Designing a nanobody against an ester cyclase

A phenylalanine stands among the glutamates of a helix in the target, an ester cyclase from Pseudonocardiaceae, offering an aromatic ring on a largely acidic surface.

Target sequence: MSEENIELVRFVTEEGLNKGNLGFINDVFADDYEVHTAGLQLPKGPTAFKMAVEFWKRAFPDFTCGIQEMFAAGDLVGLRFRTTGTHTGPLMWMPPTHGTFVVEGVDLHRVRDGKVTESWISDDFPRILFELGIVEEPKPPVGAGGPPQGVAIPEAKAS

Starting nanobody: DVQLQESGGGSVQAGGSLTLSCTASGLNYKNYIMGWYRQAPGKERELIATISYYGTIKYKDSVQGRFIITRDNTGDNTKSTVTLQMNRLKPEDTAVYYCNTRRPGSSDGTWGQGTRVTVSS

In silico complex, binder last:
Amino acid sequence: MSEENIELVRFVTEEGLNKGNLGFINDVFADDYEVHTAGLQLPKGPTAFKMAVEFWKRAFPDFTCGIQEMFAAGDLVGLRFRTTGTHTGPLMWMPPTHGTFVVEGVDLHRVRDGKVTESWISDDFPRILFELGIVEEPKPPVGAGGPPQGVAIPEAKAS
Amino acid sequence: DVQLQESGGGSVQAGGSLTLSCTASGLNYKNYIMGWYRQAPGKERELIATISYYGTIKYKDSVQGRFIITRDNTGDNTKSTVTLQMNRLKPEDTAVYYCNTRRPGSSDGTWGQGTRVTVSS
């Protein structure tokens, strides 16, 4: 059961998000499927997944969600992933920058009776905008010295 | 609609081999769990083997090592074929064998018509 739910979410990720195949969405997503993501309001049902795939693939035809880890607990499936893409199409109102990104994220999916009923999406979209150069990442002023005094935060690592 | 076509049943002497085949058609996509069940006269239907789209296999203990399930997902996204190679057959393997498909995480599925296997002493 838990392994089968993991395989379902893997299938959705690989065939839907990565390959752009949408023929299965009515078999896999509940009619009342809800997607929770910051800043976007998506319709209920399998159409929400279709719109998400189209959003990513329009801006990033090579968009890939690389699965790093998956686990299940009860009816929930957790997914840690690394996304990549090249910005060759329009991203909302923003024209292509031709930049690339590599960004980590996590998603949580609820699966009941073989259908995805609810998803919580954390794809670190601001990091994508920073890496594409669309938004300037906040940084300390030049010449402020080393790391901020009184803060012992480990350096972030690419991985 | 999903439809199942089973083949390969028949009669064999104990110690022999048979191969069952099942093609599922009318799938929206190939992500279904496929498997084989059997039912001997006067007995309950029992699970023999399942295989997922990703190749995760489960066997009934009493057939482990004698039966081999394989799956061909190549070609058309609306079809999938599963094969059960049955080796070292015993009289107690005599039953009607049923193909089954279901979505991962669901108990609701589609059943084949069944194919008879008879193993003589």

Nothing here is measured; all structures and binding effects are computational predictions. Numbering runs sequentially along each chain, without an antibody scheme, and residues are the binder's unless marked as the target's.

1. Problem: G105 in CDR3 hydrogen-bonds through its backbone to target E4 and G114. Does G105->I raise, lower or preserve predicted binding? Solution: It lowers it sharply. No reliable bound arrangement emerges, perhaps because the loop needs glycine's small size or flexibility. The starting design remains the current lead.

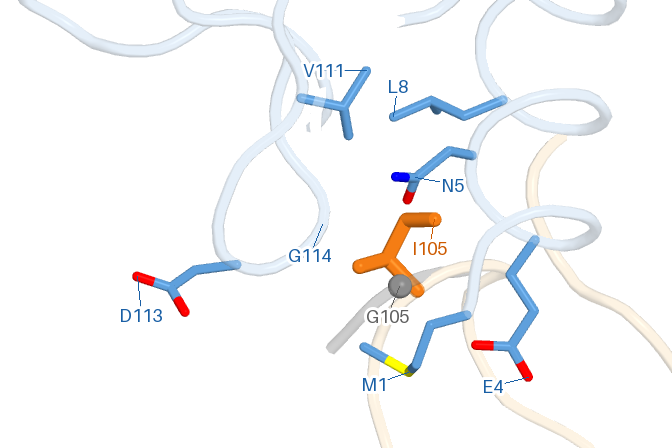
G105->I beside target E4, D113 and G114, with the old side chain gray, the new one orange and target residues blue. Only one of the repeated predictions is pictured each time, with dashes for its possible hydrogen bonds; the discussion ignores those that don't recur across predictions.

2. Problem: K30 in CDR1 makes no lasting contact, while S106 in CDR3 hydrogen-bonds to target D113. Does K30->P/S106->R retain less predicted affinity than the current lead? Solution: No, it holds more, and both changes carry forward. P30 has no stable contact, but R106 lies against target D113 and G114, despite the like charge of target K115 nearby. R103 trades its bond to target D113 for a salt bridge with target D27, and Y29 reaches target G23. Either change could be responsible.

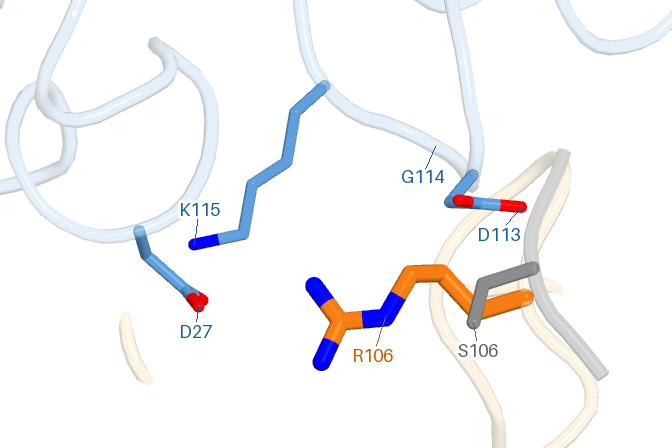
S106->R with target D27, D113, G114 and K115.

3. Problem: Y32 in CDR1 has no regular partner on the target. Is Y32->W predicted to be at least as good as the current lead? Solution: No, it falls short. Tryptophan finds no partner either, while P30 gains target F11 and Y29 loses target N21. These shifts do not clearly explain the decline.

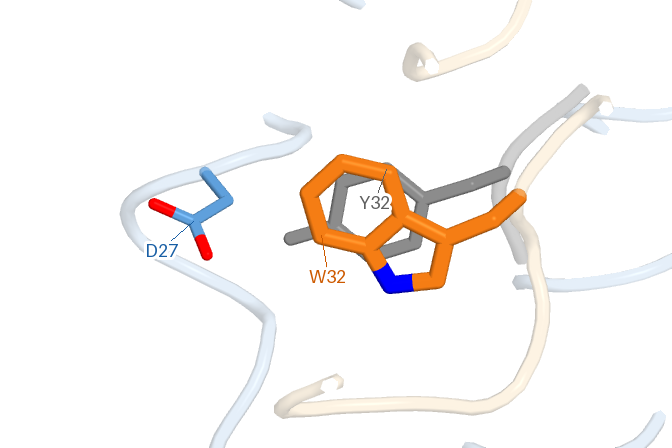
Y32->W with target D27.

4. Problem: T56 in CDR2 hydrogen-bonds to target E7, and Y32 lacks a lasting contact. What does Y32->W/T56->S do to predicted binding? Solution: It lowers it greatly. S56 bonds to target E3 instead, Y54 loses its bond to the target F11 backbone, and Y29 leaves target N21 and G23. The drop exceeds that of Y32->W alone, suggesting that threonine's methyl helps orient its hydroxyl.

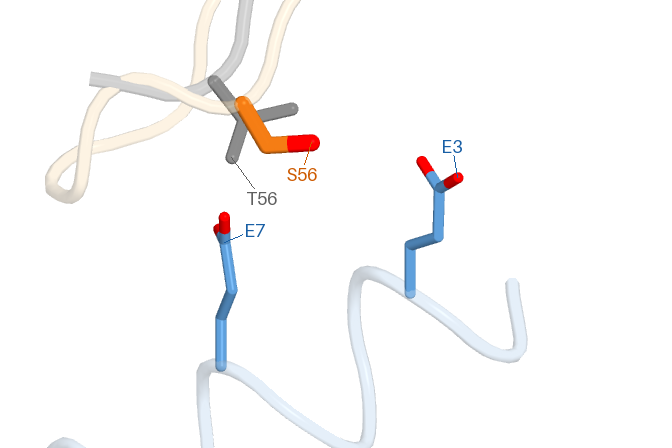
T56->S with target E3 and E7.

5. Problem: S52 and T56 in CDR2 both hydrogen-bond to target E7. Does S52->T/T56->S retain less predicted affinity than the current lead? Solution: Yes, far less. T52 merely rests against that glutamate, S56 grazes target E3 and E7, and Y54 again loses its backbone partner. Both hydroxyls survive, so their placement probably matters.

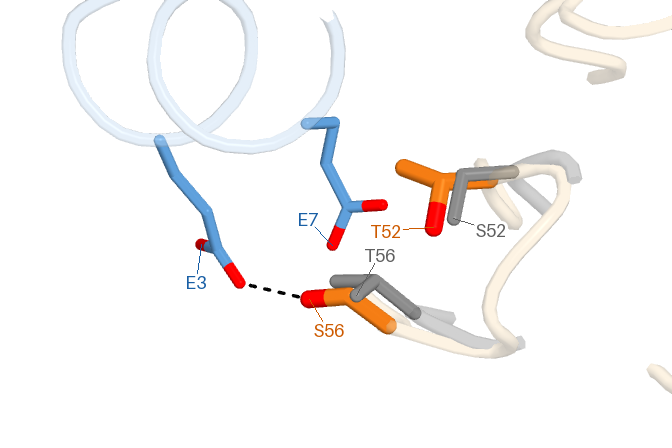
S52->T/T56->S with target E3 and E7.

6. Problem: I33 in CDR1 sits against target E4. Is I33->K expected to match or beat the current lead? Solution: No, it falls far short, with no dependable binding geometry. Although lysine complements the acid's charge, this spot may need compact, nonpolar packing.

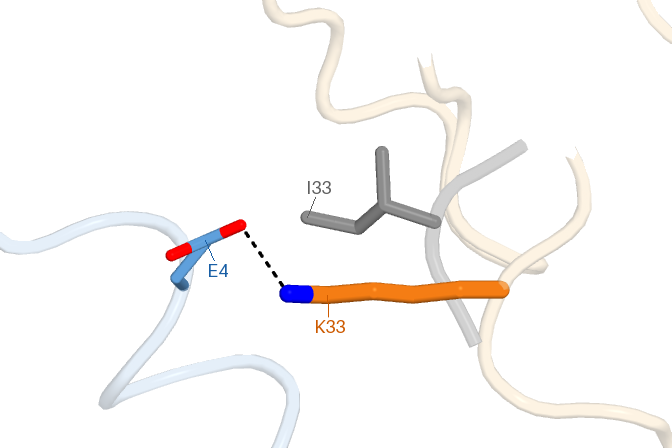
I33->K with target E4.

7. Problem: N28 in CDR1 brushes target G23, F24 and D27, while R106 rests on target D113 and G114. Does N28->S/R106->T raise, lower or preserve predicted binding? Solution: It roughly preserves it, and the current lead stays. S28 hydrogen-bonds to target D27 and CDR1 packing shifts, but T106 makes only glancing contact and R103 loses its salt bridge. Gains and losses may cancel.

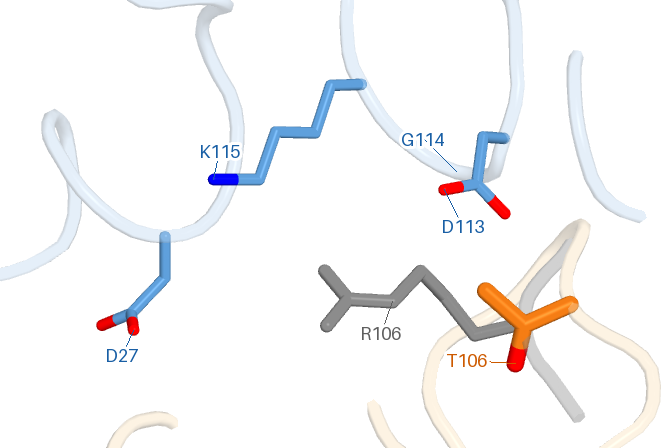
R106->T with target D27, D113, G114 and K115.

8. Problem: Y54 in CDR2 lies across target E7, R10 and F11, bonding to the last one's backbone, while R106 meets target D113 and G114. Does Y54->Q/R106->K retain less predicted affinity than the current lead? Solution: Yes, much less. The complex cannot be modelled with confidence. Losing the aromatic ring is a plausible cause, though the changes are not separated.

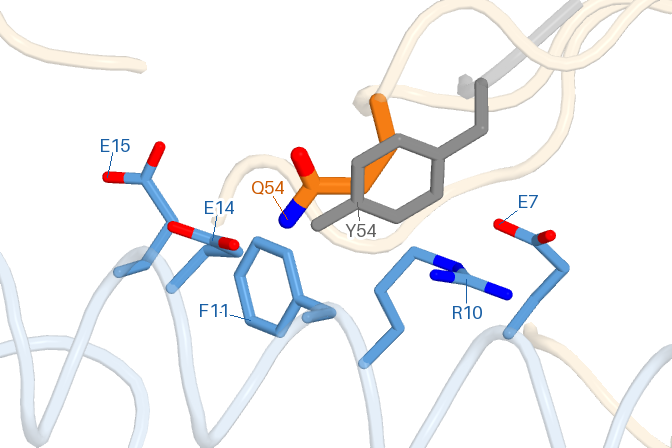
Y54->Q with target E7, R10, F11 and E14.

9. Problem: S52 hydrogen-bonds to target E7. Is S52->I predicted to clear the bar set by the current lead? Solution: No, it misses widely, and no convincing pose appears. Isoleucine removes the hydroxyl and, like threonine earlier, adds a branch that may crowd the glutamate.

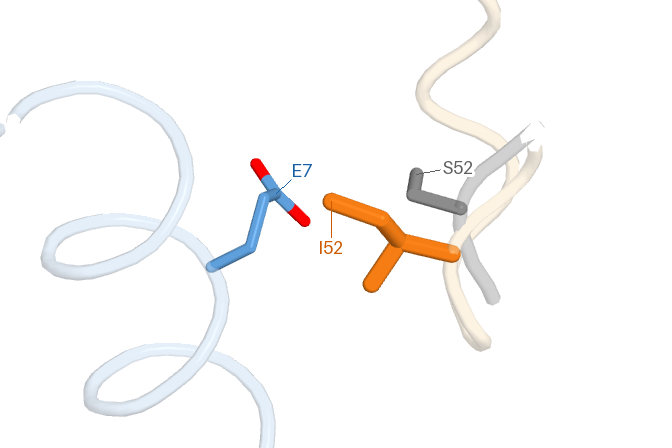
S52->I with target E7.

10. Problem: N31 in CDR1 leans on target F11. What does N31->L do to predicted binding? Solution: It raises it, giving a new current lead. L31 touches target L8 as well as F11, and P30 also meets the ring. Y29 moves from target N21 and G23 to target D27 and V28, while P104 leaves target E4. Leucine likely suits this hydrophobic patch better than a polar amide does.

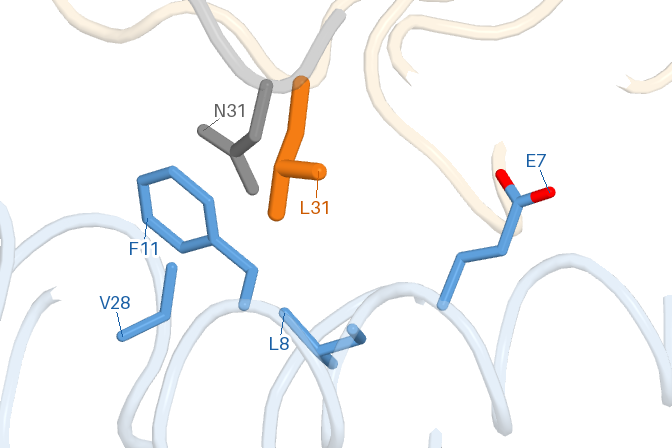
N31->L with target L8, F11 and V28.

11. Problem: Y54 still spans target E7, R10 and F11. Does Y54->V retain less predicted affinity than the current lead? Solution: Yes, far less. Valine only skims target E7, and CDR1 loses contacts with target L8, D27 and V28. Gains elsewhere, including a salt bridge from K58 to target E3, do not compensate. Valine seems too short to replace the ring along this helix.

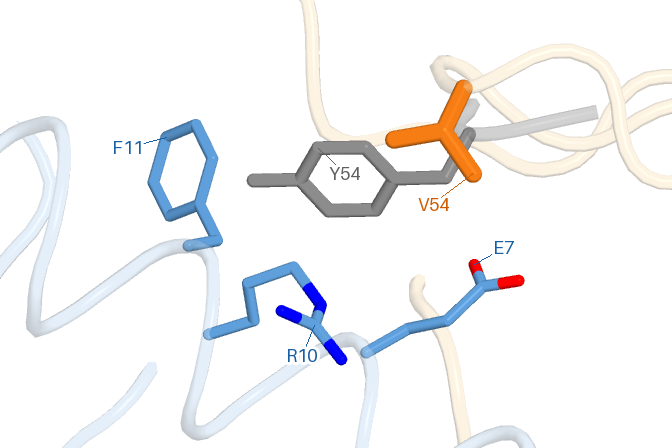
Y54->V with target E7, R10 and F11.

12. Problem: G105 now bonds through its backbone to target E4 alone. In this setting, is G105->I predicted to do at least as well as the current lead? Solution: No, it falls far short. Isoleucine keeps the bond and adds packing against target M1 and G114, so the contacts do not explain the loss. Loop strain would fit both trials of this change.

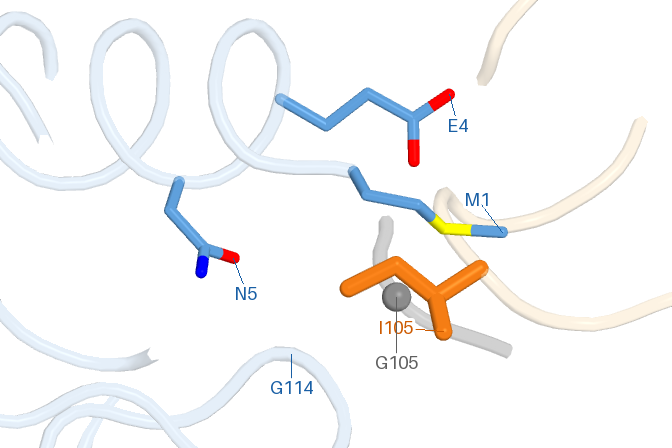
G105->I with target M1, E4, N5 and G114.

13. Problem: R103 in CDR3 forms a salt bridge with target D27. Does R103->L raise, lower or preserve predicted binding? Solution: It raises it, and the change is kept. Leucine hardly reaches that aspartate, which now hydrogen-bonds to Y29 instead of N28. Y53 meets target F11 and P104 regains target E4, though CDR1 lets go of target L8 and V28. The salt bridge may have been worth less than this rearrangement.

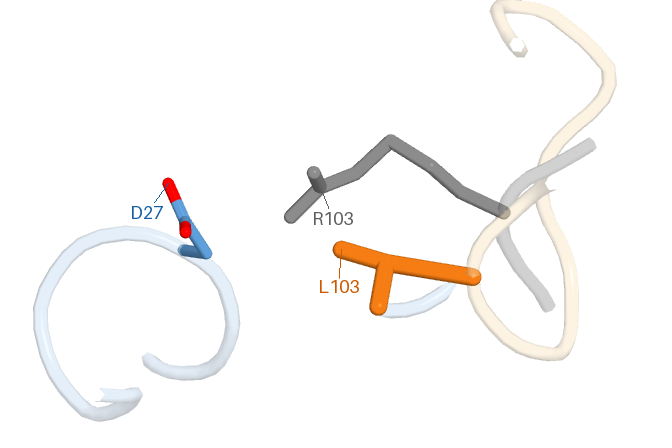
R103->L with target D27.

14. Problem: I33 rests against target E4, with which R102 in CDR3 forms a salt bridge. Does I33->L/R102->K retain less predicted affinity than the current lead? Solution: Yes, it retains less. L33 scarcely meets the glutamate, and K102 has no lasting contact. Shape and reach appear to matter, though neither change can be blamed alone.

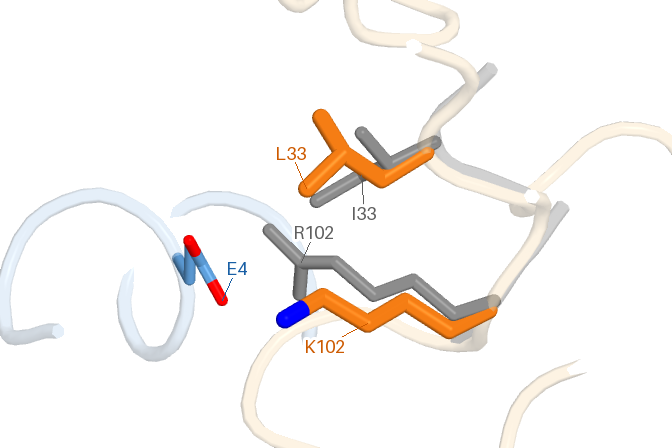
I33->L/R102->K with target E4.

15. Problem: I33 offers target E4 a purely nonpolar contact. Is I33->Y expected to equal or surpass the current lead? Solution: No, it falls short. Tyrosine keeps that contact and adds a hydrogen bond to target E7, so the contacts leave the result unexplained. Its bulk may fit less well.

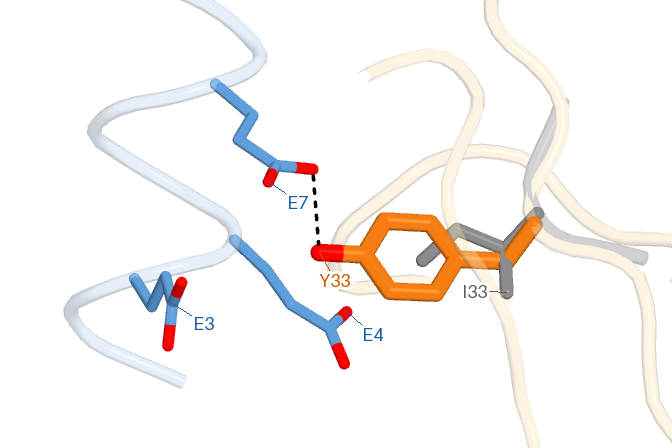
I33->Y with target E3, E4 and E7.

16. Problem: L31 touches target F11, while R106 bonds to the target D27 backbone and rests on target G114. What does L31->V/R106->Q do to predicted binding? Solution: It lowers it steeply. V31 still meets the ring, but Q106 shifts to target D113, where S107 gains hydrogen bonds. Since losing R106 is tolerated alongside N28->S, valine's shorter reach may contribute, but neither change is isolated.

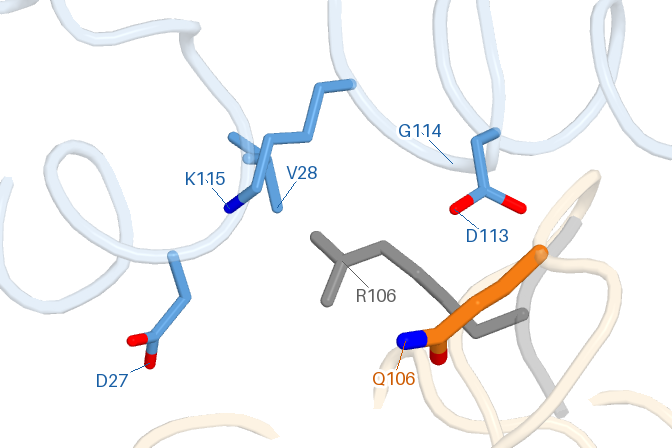
R106->Q with target D27, D113, G114 and K115.

The best design carries K30->P/N31->L/R103->L/S106->R. It is predicted to bind far better than the start, with a confidently modelled interface.

Final sequence: DVQLQESGGGSVQAGGSLTLSCTASGLNYPLYIMGWYRQAPGKERELIATISYYGTIKYKDSVQGRFIITRDNTGDNTKSTVTLQMNRLKPEDTAVYYCNTRLPGRSDGTWGQGTRVTVSS

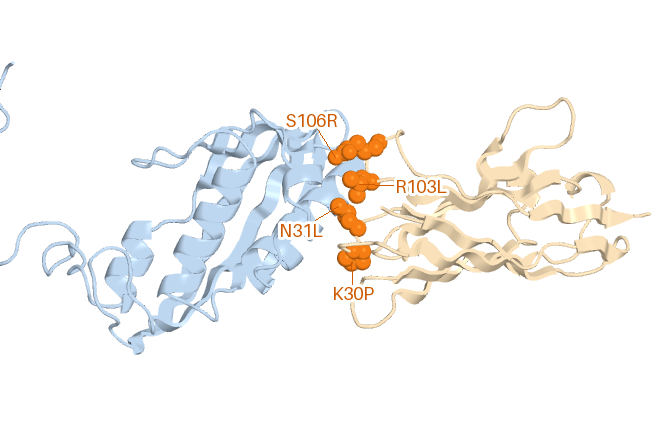
The final complex, with the target pale blue, the binder pale orange and side chains that differ from the start as orange spheres.

The predictions favor surrounding target F11 with aromatic and nonpolar side chains: Y29, P30, L31, Y53 and Y54, whose ring stretches along the helix. Target E7 is best served by the precisely placed hydroxyls of S52 and T56, and target E4 by I33's packing, R102's charge and G105's backbone. Leucine is preferred to arginine at binder position 103, while arginine suits 106 without being shown to be essential.

They argue against bulk at binder position 105, branching at 52, serine at 56, tryptophan at 32, and replacing I33 or Y54 with the residues tried. Even on this acidic surface, an added positive charge or hydrogen bond does not guarantee better predicted binding.